# A nanobody against a Flavobacteriaceae HMA domain-containing protein

The binder covers a surface of helices and adjoining loops on an HMA domain-containing protein from Flavobacteriaceae, where aromatic side chains mix with small polar and charged ones. All structures and binding effects described here are model predictions and should not be taken for experimental results.

Target sequence: MLPPFRSEIRNSPSQQTIKIYLSDESLDANIKSHLEHFTEIESIEITDTIEQNRADENLTIILKDSVDINRMKASIDSSLWWYFERDMADD

Starting nanobody: QVQLVESGGGLVQPGGSLRLSCAASGFTFDIYMFNWYRQVPGQGLEWVTSIGKTGNQYYADSVKGRFTVSRDNPKSTVSLQMNSLKPEDTGVYYCMALDRSYDGESHWGQGTQVTVSS

Computed backbone of the complex, before any changes:
Amino acid sequence: MLPPFRSEIRNSPSQQTIKIYLSDESLDANIKSHLEHFTEIESIEITDTIEQNRADENLTIILKDSVDINRMKASIDSSLWWYFERDMADD
Amino acid sequence: QVQLVESGGGLVQPGGSLRLSCAASGFTFDIYMFNWYRQVPGQGLEWVTSIGKTGNQYYADSVKGRFTVSRDNPKSTVSLQMNSLKPEDTGVYYCMALDRSYDGESHWGQGTQVTVSS
């Protein structure tokens, strides 16, 4: 089964970001709302593509200063896996 | 505030076993999902296993069949039984808790070193 998401650290000298790729573009707003509960996140941007392909829409997560980006990626990955697993007995 | 303390790491020969523990202190152990991650030399953090609040278990392909995660809610403890250990399992193992209420906070332990070497 193909994964419903992928995440990638984007380092720059001025900004720590994590990019989220979703296989289902209809979920962009739902995933943004789900992740906004993390206090380590400064903002989440939904980025339209230059192309007319909606499957390329992505989320860019901008982290607050001093956040451990490797741990934050792991926390986001775990939160998203739980979201997509939807274990009804666990809820 | 939830605090997590890992223990049980050490040096072991290939094929050996270790049991890691994650002791949680705080108010609401049973509403958390727990995860084990490892920091492997030369790589980032790698997901190993997860356990949901009702005990549903999830494993990375690389450890399935060799590792068993469990939780003991009365004792506020998560355990990781690691059997048939390989040199590739070497790393610092971290316990991480996610709260399923909408607080959005993850909690990390300090890690315990596992070294598998002949």

Residues are numbered sequentially along each chain, not by an antibody scheme. Mutations are always in the binder. Each variant is made from and compared with the best design so far, and its mutations carry forward only where stated.

## T54K, L98V, Y102S, S106Y

In the binder's CDR3, L98 rests on target F38, S78 and S79, Y102 lies against target H37, and S106 hydrogen-bonds to target S75. What happens when all three change along with T54, which has no stable partner?

The variant is predicted to bind far more weakly and has no reliable placement on the target. Shrinking the leucine while crowding position 106 may be responsible.

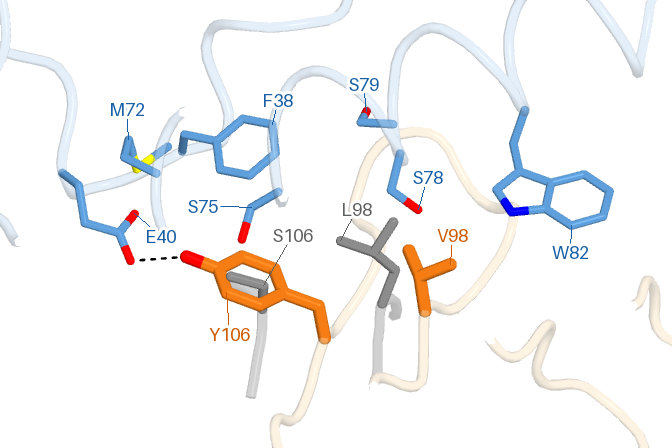
S106Y and L98V near target F38, S75, S78 and S79, with old side chains in gray, new ones in orange and target residues in blue. In every panel, a dashed line is a polar contact in that particular model; the text follows the consensus of the predictions, so the two can differ.

## N56E, M96N, Y102F, G104E

Binder M96 sits against target S75, Y102 meets target H37, G104 skims target residues 37–40, and N56 has no lasting contact. How does a more polar, acidic set fare?

The modelled interface deteriorates sharply, leaving the binding position uncertain. A glutamate at 104 may be unwelcome near target F38 and E40.

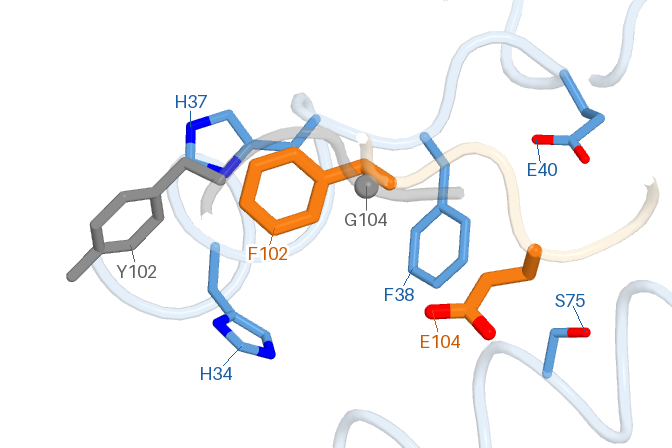
G104E and Y102F near target H37, F38 and E40, with the variant laid onto the earlier pose.

## M33D, K53T, G104L, S106A

Binder M33 in CDR1 leans on target W82, and K53 in CDR2 holds nothing. What if they change along with the lightly touching G104 and the hydrogen-bonding S106?

Predicted binding is about the same. L104 reaches target H34, H37 and F38, and D33 stays against target W82. Losing the bond from S106 and binder R100's contact with W82 may offset the gain.

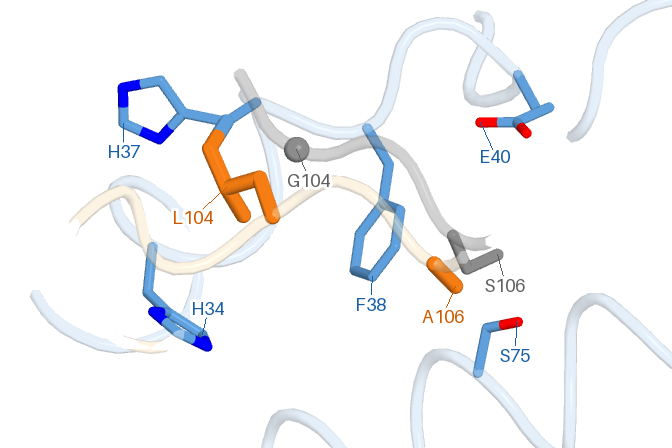
G104L and S106A near target H34, H37, F38 and S75.

## N35D, L98S, Y102W

Binder N35 grazes target S78, L98 covers target F38, S78 and S79, and Y102 lies on target H37. What comes of resizing the latter two and making the first acidic?

This variant is expected to be a weaker binder. D35 hydrogen-bonds to target S78 as binder Y37 loses that bond, and W102 meets target H34. S98 keeps only faint contacts, so lost nonpolar packing is a plausible cause.

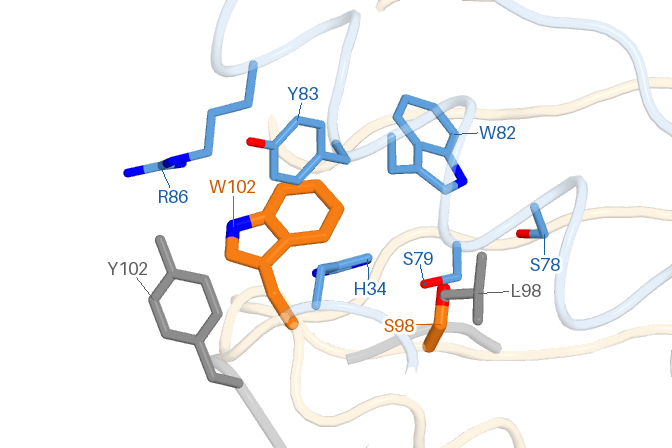
Y102W and L98S near target H34, S78 and W82, with the old binder laid onto the new pose.

## G52S, Y58N, R100H, Y102R

Binder Y58, R100 and Y102 lie against target E85, W82 and H37 respectively, while G52 has no steady partner. Does this exchange of side chains help?

It is predicted to destabilize the complex. N58 hydrogen-bonds to target E85, R102 forms a backbone hydrogen bond with target H37, and H100 stays on target W82. Exposed hydrogen bonds compete with water and may not repay the loss of the tyrosine rings.

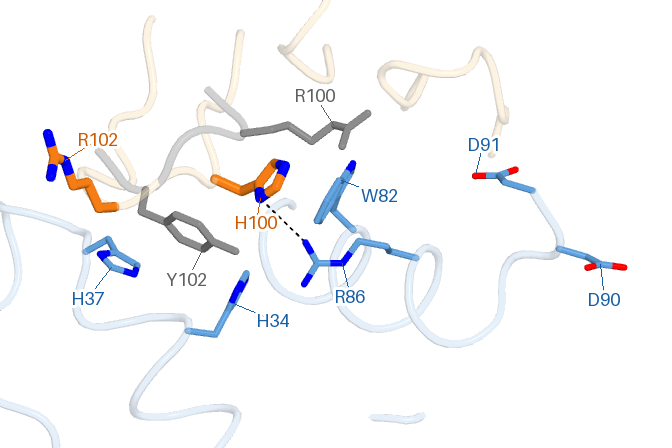
R100H and Y102R near target H37, W82 and R86.

## K53T, T54G, Y102P, G104L

Binder K53 and T54 make no lasting contacts, Y102 rests on target H37, and G104 brushes the stretch around it. What does reshaping both loops do?

The modelled interface is essentially no better or worse. L104 again meets target H34, H37 and F38, and T53 reaches target W82. P102 only grazes H37, perhaps cancelling those gains.

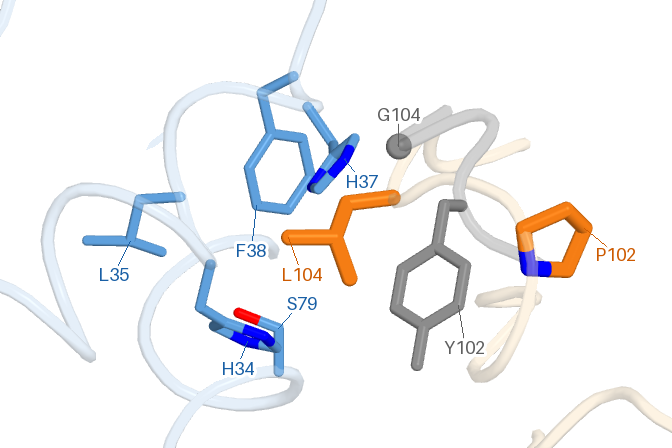
G104L and Y102P near target H34, H37 and F38.

## T54L, L98Q, S106Y

What if binder L98, on target F38, S78 and S79, turns polar, while S106, bonded to target S75, and the unpartnered T54 both grow?

Binding is predicted to be weaker, and no dependable pose emerges. As in the first variant, L98 is lost and Y106 introduced together, so either could be responsible.

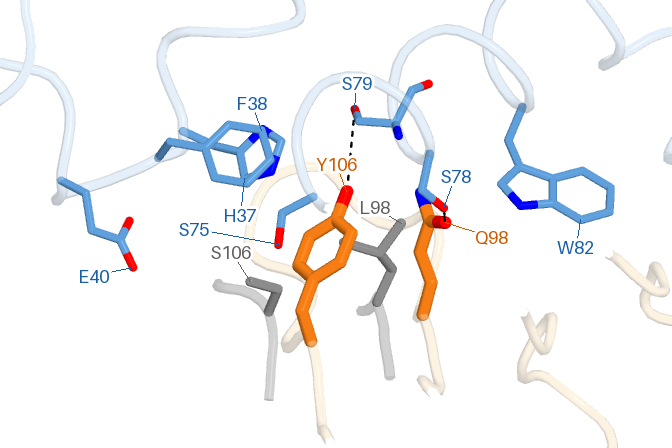
L98Q and S106Y near target F38, S75, S78 and S79.

## Y58L, R100K, D103S

Binder Y58 touches target E85, R100 lies on target W82, and D103 skims target H37. How do smaller side chains fare?

Predicted binding hardly changes. All three replacements touch the target only lightly, while binder N35 gains a hydrogen bond to target S78. The original contacts seem dispensable in this design.

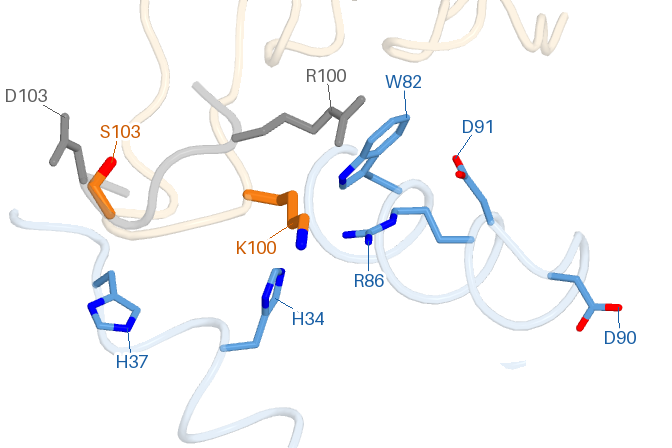
R100K and D103S near target H37, W82 and R86.

## M33D, M96H, G104L

Binder M33 rests on target W82, M96 on target S75, and G104 passes close to target H37 and F38. What does this combination do?

It is predicted to bind more tightly and becomes the best design so far. L104 covers target H34, H37 and F38, a suitable ring-lined spot for leucine. H96 both touches and hydrogen-bonds to target S75, and D33 stays on target W82, joined by binder Y58.

Binder N35 now bonds to target S78 in place of Y37, and binder W108 loses its bond to S75. Since M33D and G104L appeared together earlier without a gain, the combination seems to matter.

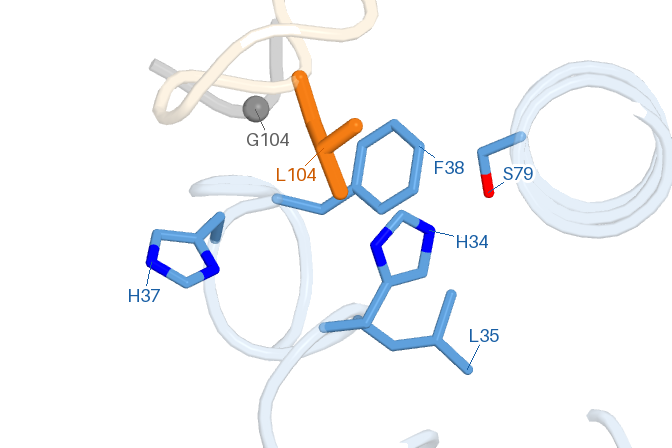
G104L near target H34, H37 and F38.

## G55D, Y102Q, L104M

Binder L104 now covers target H34, H37 and F38, Y102 adjoins H37, and G55 grazes target D90. What follows from changing all three?

The modelled interface deteriorates. M104 keeps the leucine's partners and adds target S79, but Q102 largely leaves H37 and D55 finds no partner. Binder R100 also nears target R86, and repulsion may contribute.

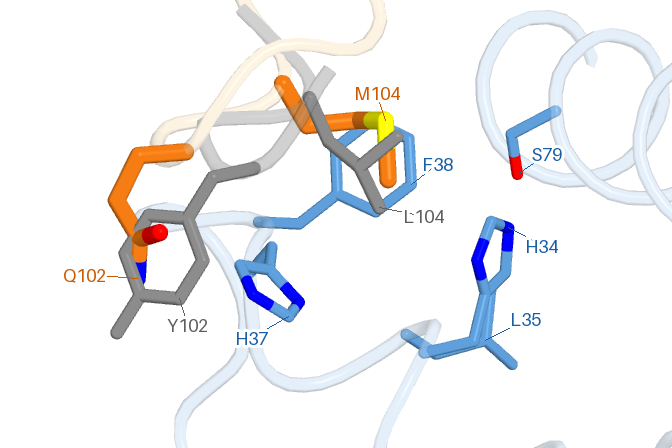
L104M and Y102Q near target H34, H37, F38 and S79.

## N56D, Y58L, Y102F, L104G

Binder N56 hydrogen-bonds to target D90, Y58 lies on target W82, and Y102 and L104 share target H37. What if 104 returns to glycine as the others change?

A much weaker binder is expected, with no trustworthy pose. Glycine cannot cover target H34 and F38 as leucine does, and D56 could repel target D90.

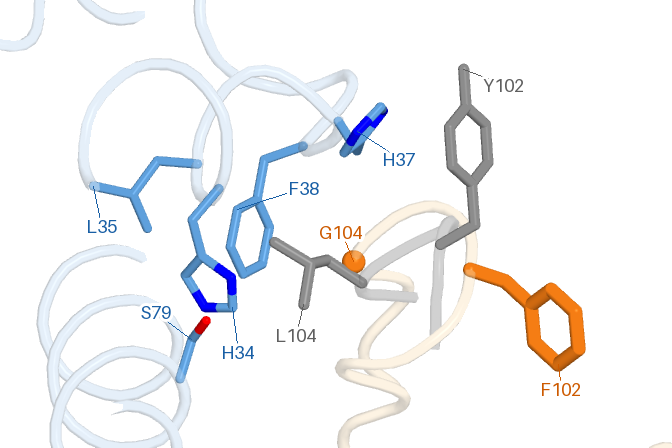
L104G and Y102F near target H34, H37 and F38.

## D33A, Y58F, D103F

Binder D33 and Y58 both meet target W82, and D103 brushes target H37. Do nonpolar replacements suit them?

They are predicted to destabilize the complex. A33 stays on target W82, but F58 shifts to target M88, and F103 makes only glancing contacts. Less coverage of the tryptophan may explain the result.

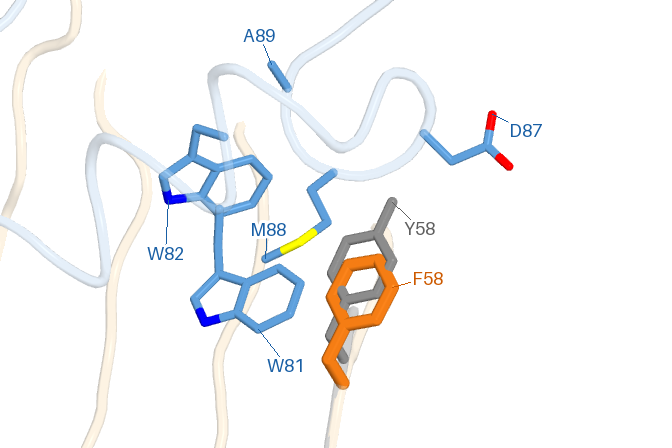
Y58F near target W81, W82 and M88.

## T54G, Y102P, D103E, S106A

Binder T54 now hydrogen-bonds to target D90 and S106 to target S75, while Y102 rests on target H37 and D103 skims it. What is the effect of replacing them?

The modelled interface improves, and all four mutations carry forward. P102 lies against target H37 and forms a backbone hydrogen bond with it, while G54, E103 and A106 touch the target only lightly. Proline may steady CDR3, although the earlier variant containing it gained nothing overall.

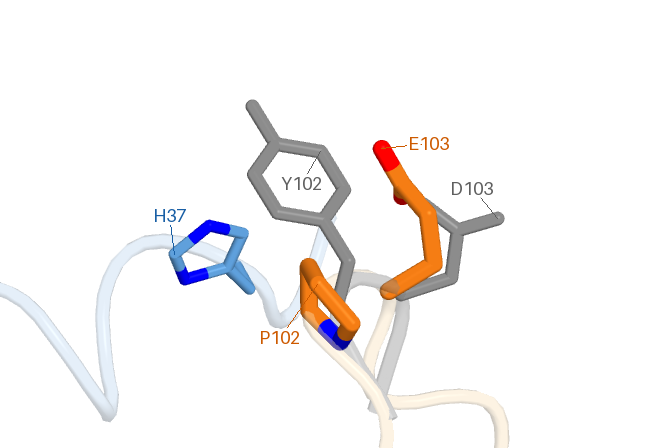
Y102P and D103E beside target H37.

## N35S, D99Y, E103R, E105I

Binder N35 hydrogen-bonds to target S78, E103 grazes target H37, and D99 and E105 have no stable partners. What happens when N35 shrinks and CDR3 sheds these acids?

The change is predicted to stabilize the complex, making this the best design so far. The contacts do not explain it: S35 loses the bond, R103 merely skims target H37 and T39, and Y99 and I105 remain unpartnered. Less negative charge might suit this acidic target.

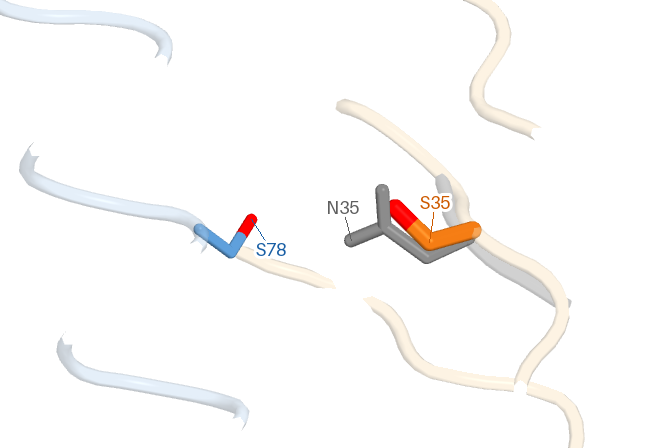
N35S beside target S78.

## G52Y, K53H, R100Y, R103V

Binder R100 lies across target W82 and M88, while G52, K53 and R103 brush target W82, D91 and H37 respectively. How does a set richer in rings fare?

It is predicted to bind much more weakly. Y52 meets target E85, H53 hydrogen-bonds to target R86, and Y100 keeps target W82 but not M88. Binder Y58 leaves target W81 and W82 for E85, suggesting that bulk at 52 displaces CDR2.

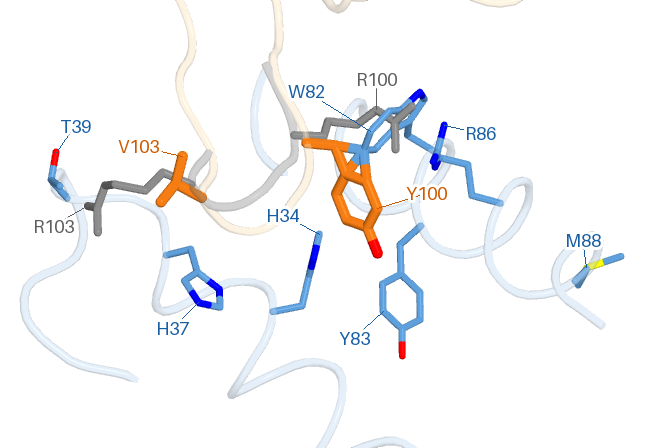
R100Y and R103V near target H37, W82, R86 and M88.

## K53T, H96M, R103N

Binder H96 hydrogen-bonds to target S75, K53 grazes target D91, and R103 skims target H37 and T39. What does restoring the methionine and removing both charges do?

Expected binding strength stays about level. M96 and N103 touch lightly and T53 has no steady contact, but binder W108 regains its bond to target S75. That serine can apparently take either partner.

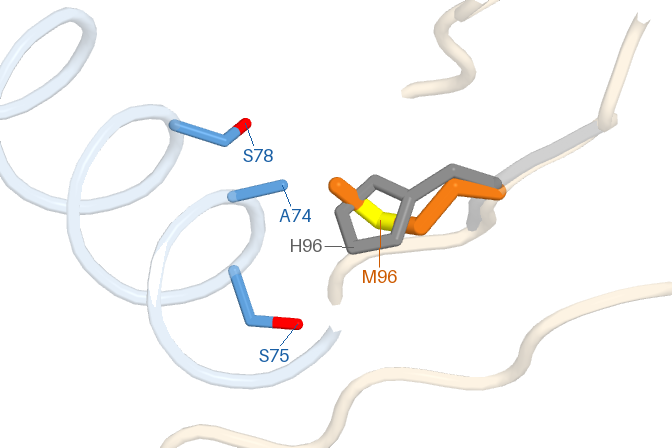
H96M near target A74, S75 and S78.

## D30R, S35T, L98Y, R100E

Binder L98 covers target F38, S78 and S79, R100 lies on target W82 and M88, S35 grazes target S78, and D30 is unpartnered. What comes of reversing the charges and enlarging the other two?

The complex is predicted to be about as stable as before. Y98 meets target F38 and W82 and hydrogen-bonds to target S79, while binder E100 and D33 form salt bridges with target R86. Binder K53 nears that arginine too, and L45 and L104 lose some packing, which may balance the gains.

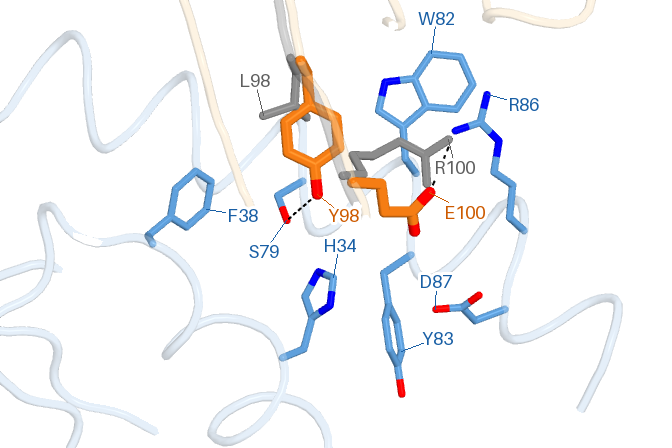
L98Y and R100E near target F38, S79, W82 and R86.

## G52M, G54Y, N56W, L104F

Binder G52, G54 and N56 skim target W82, A89 and D87 respectively, while L104 covers target H34, H37, F38 and S79. What do larger side chains bring?

The modelled interface deteriorates greatly. F104 keeps the leucine's partners and adds a backbone bond to target H37, and W56 reaches target E85. However, binder D33 loses target W82 and Y58 loses target W81, which points to the enlarged CDR2.

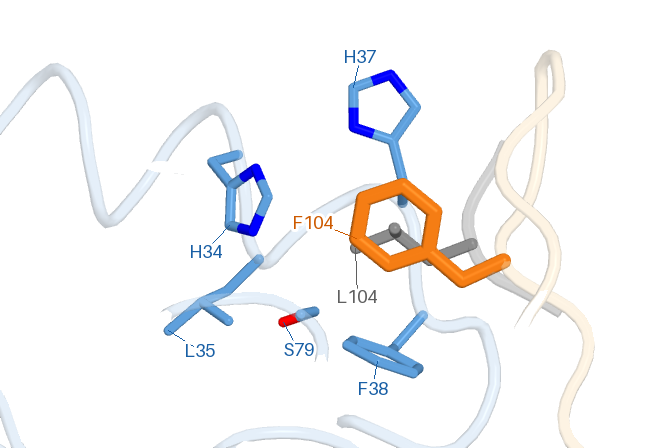
L104F near target H34, H37, F38 and S79.

## D30S, S50Y, Y58V, L98T

Binder Y58 rests on target W81 and W82, S50 brushes W82, L98 covers target F38, S78 and S79, and D30 has no partner. What if 50 gains a ring as the others shrink?

The variant is expected to be a far weaker binder, and its placement is unreliable. V58 and T98 may be too short for their patches, and Y50 may crowd target W82.

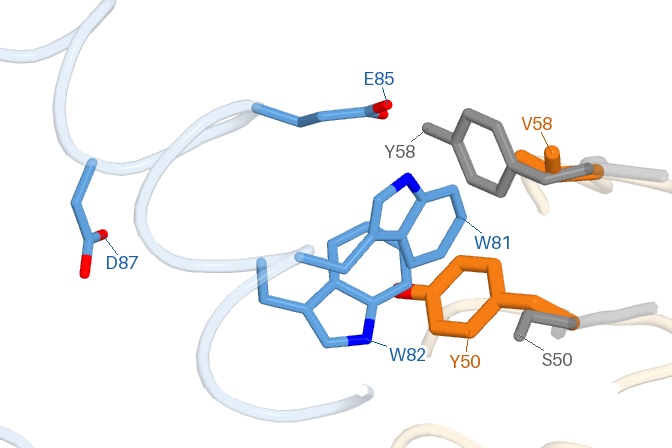
Y58V and S50Y near target W81 and W82.

## What the target wants

The best design overall carries M33D, N35S, T54G, M96H, D99Y, Y102P, D103R, G104L, E105I and S106A. It is predicted to bind far more tightly than the start, with moderate confidence in the modelled interface.

Final nanobody: QVQLVESGGGLVQPGGSLRLSCAASGFTFDIYDFSWYRQVPGQGLEWVTSIGKGGNQYYADSVKGRFTVSRDNPKSTVSLQMNSLKPEDTGVYYCHALYRSPRLIAHWGQGTQVTVSS

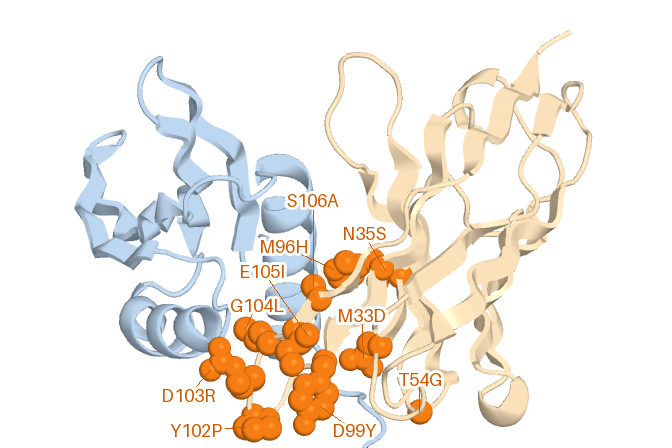
The final complex, with the target in pale blue, the binder in pale orange and side chains that differ from the start as orange spheres.

Because mutations came in groups, preferences at single positions are inferences. The predictions favor covering target H34, H37, F38 and S79 with leucine at binder 104 and a substantial side chain, leucine or tyrosine, at 98. Proline at 102 suits the contact with target H37.

Around target W81, W82 and M88, they favor binder Y58, D33 and R100, though glutamate at 100 can pair with target R86 instead. Target S75 accepts histidine or methionine at binder 96, with a small residue at 106. Framework Y37, L45, W108 and G109 hold the target helix at N70, R71 and A74.

The predictions disfavor a shortened or amide side chain at 98, tyrosine at 106, bulk at 52 and, more tentatively, an acid-rich CDR3. New hydrogen bonds alone are a poor guide, particularly when they come at the cost of covering the target's aromatic residues.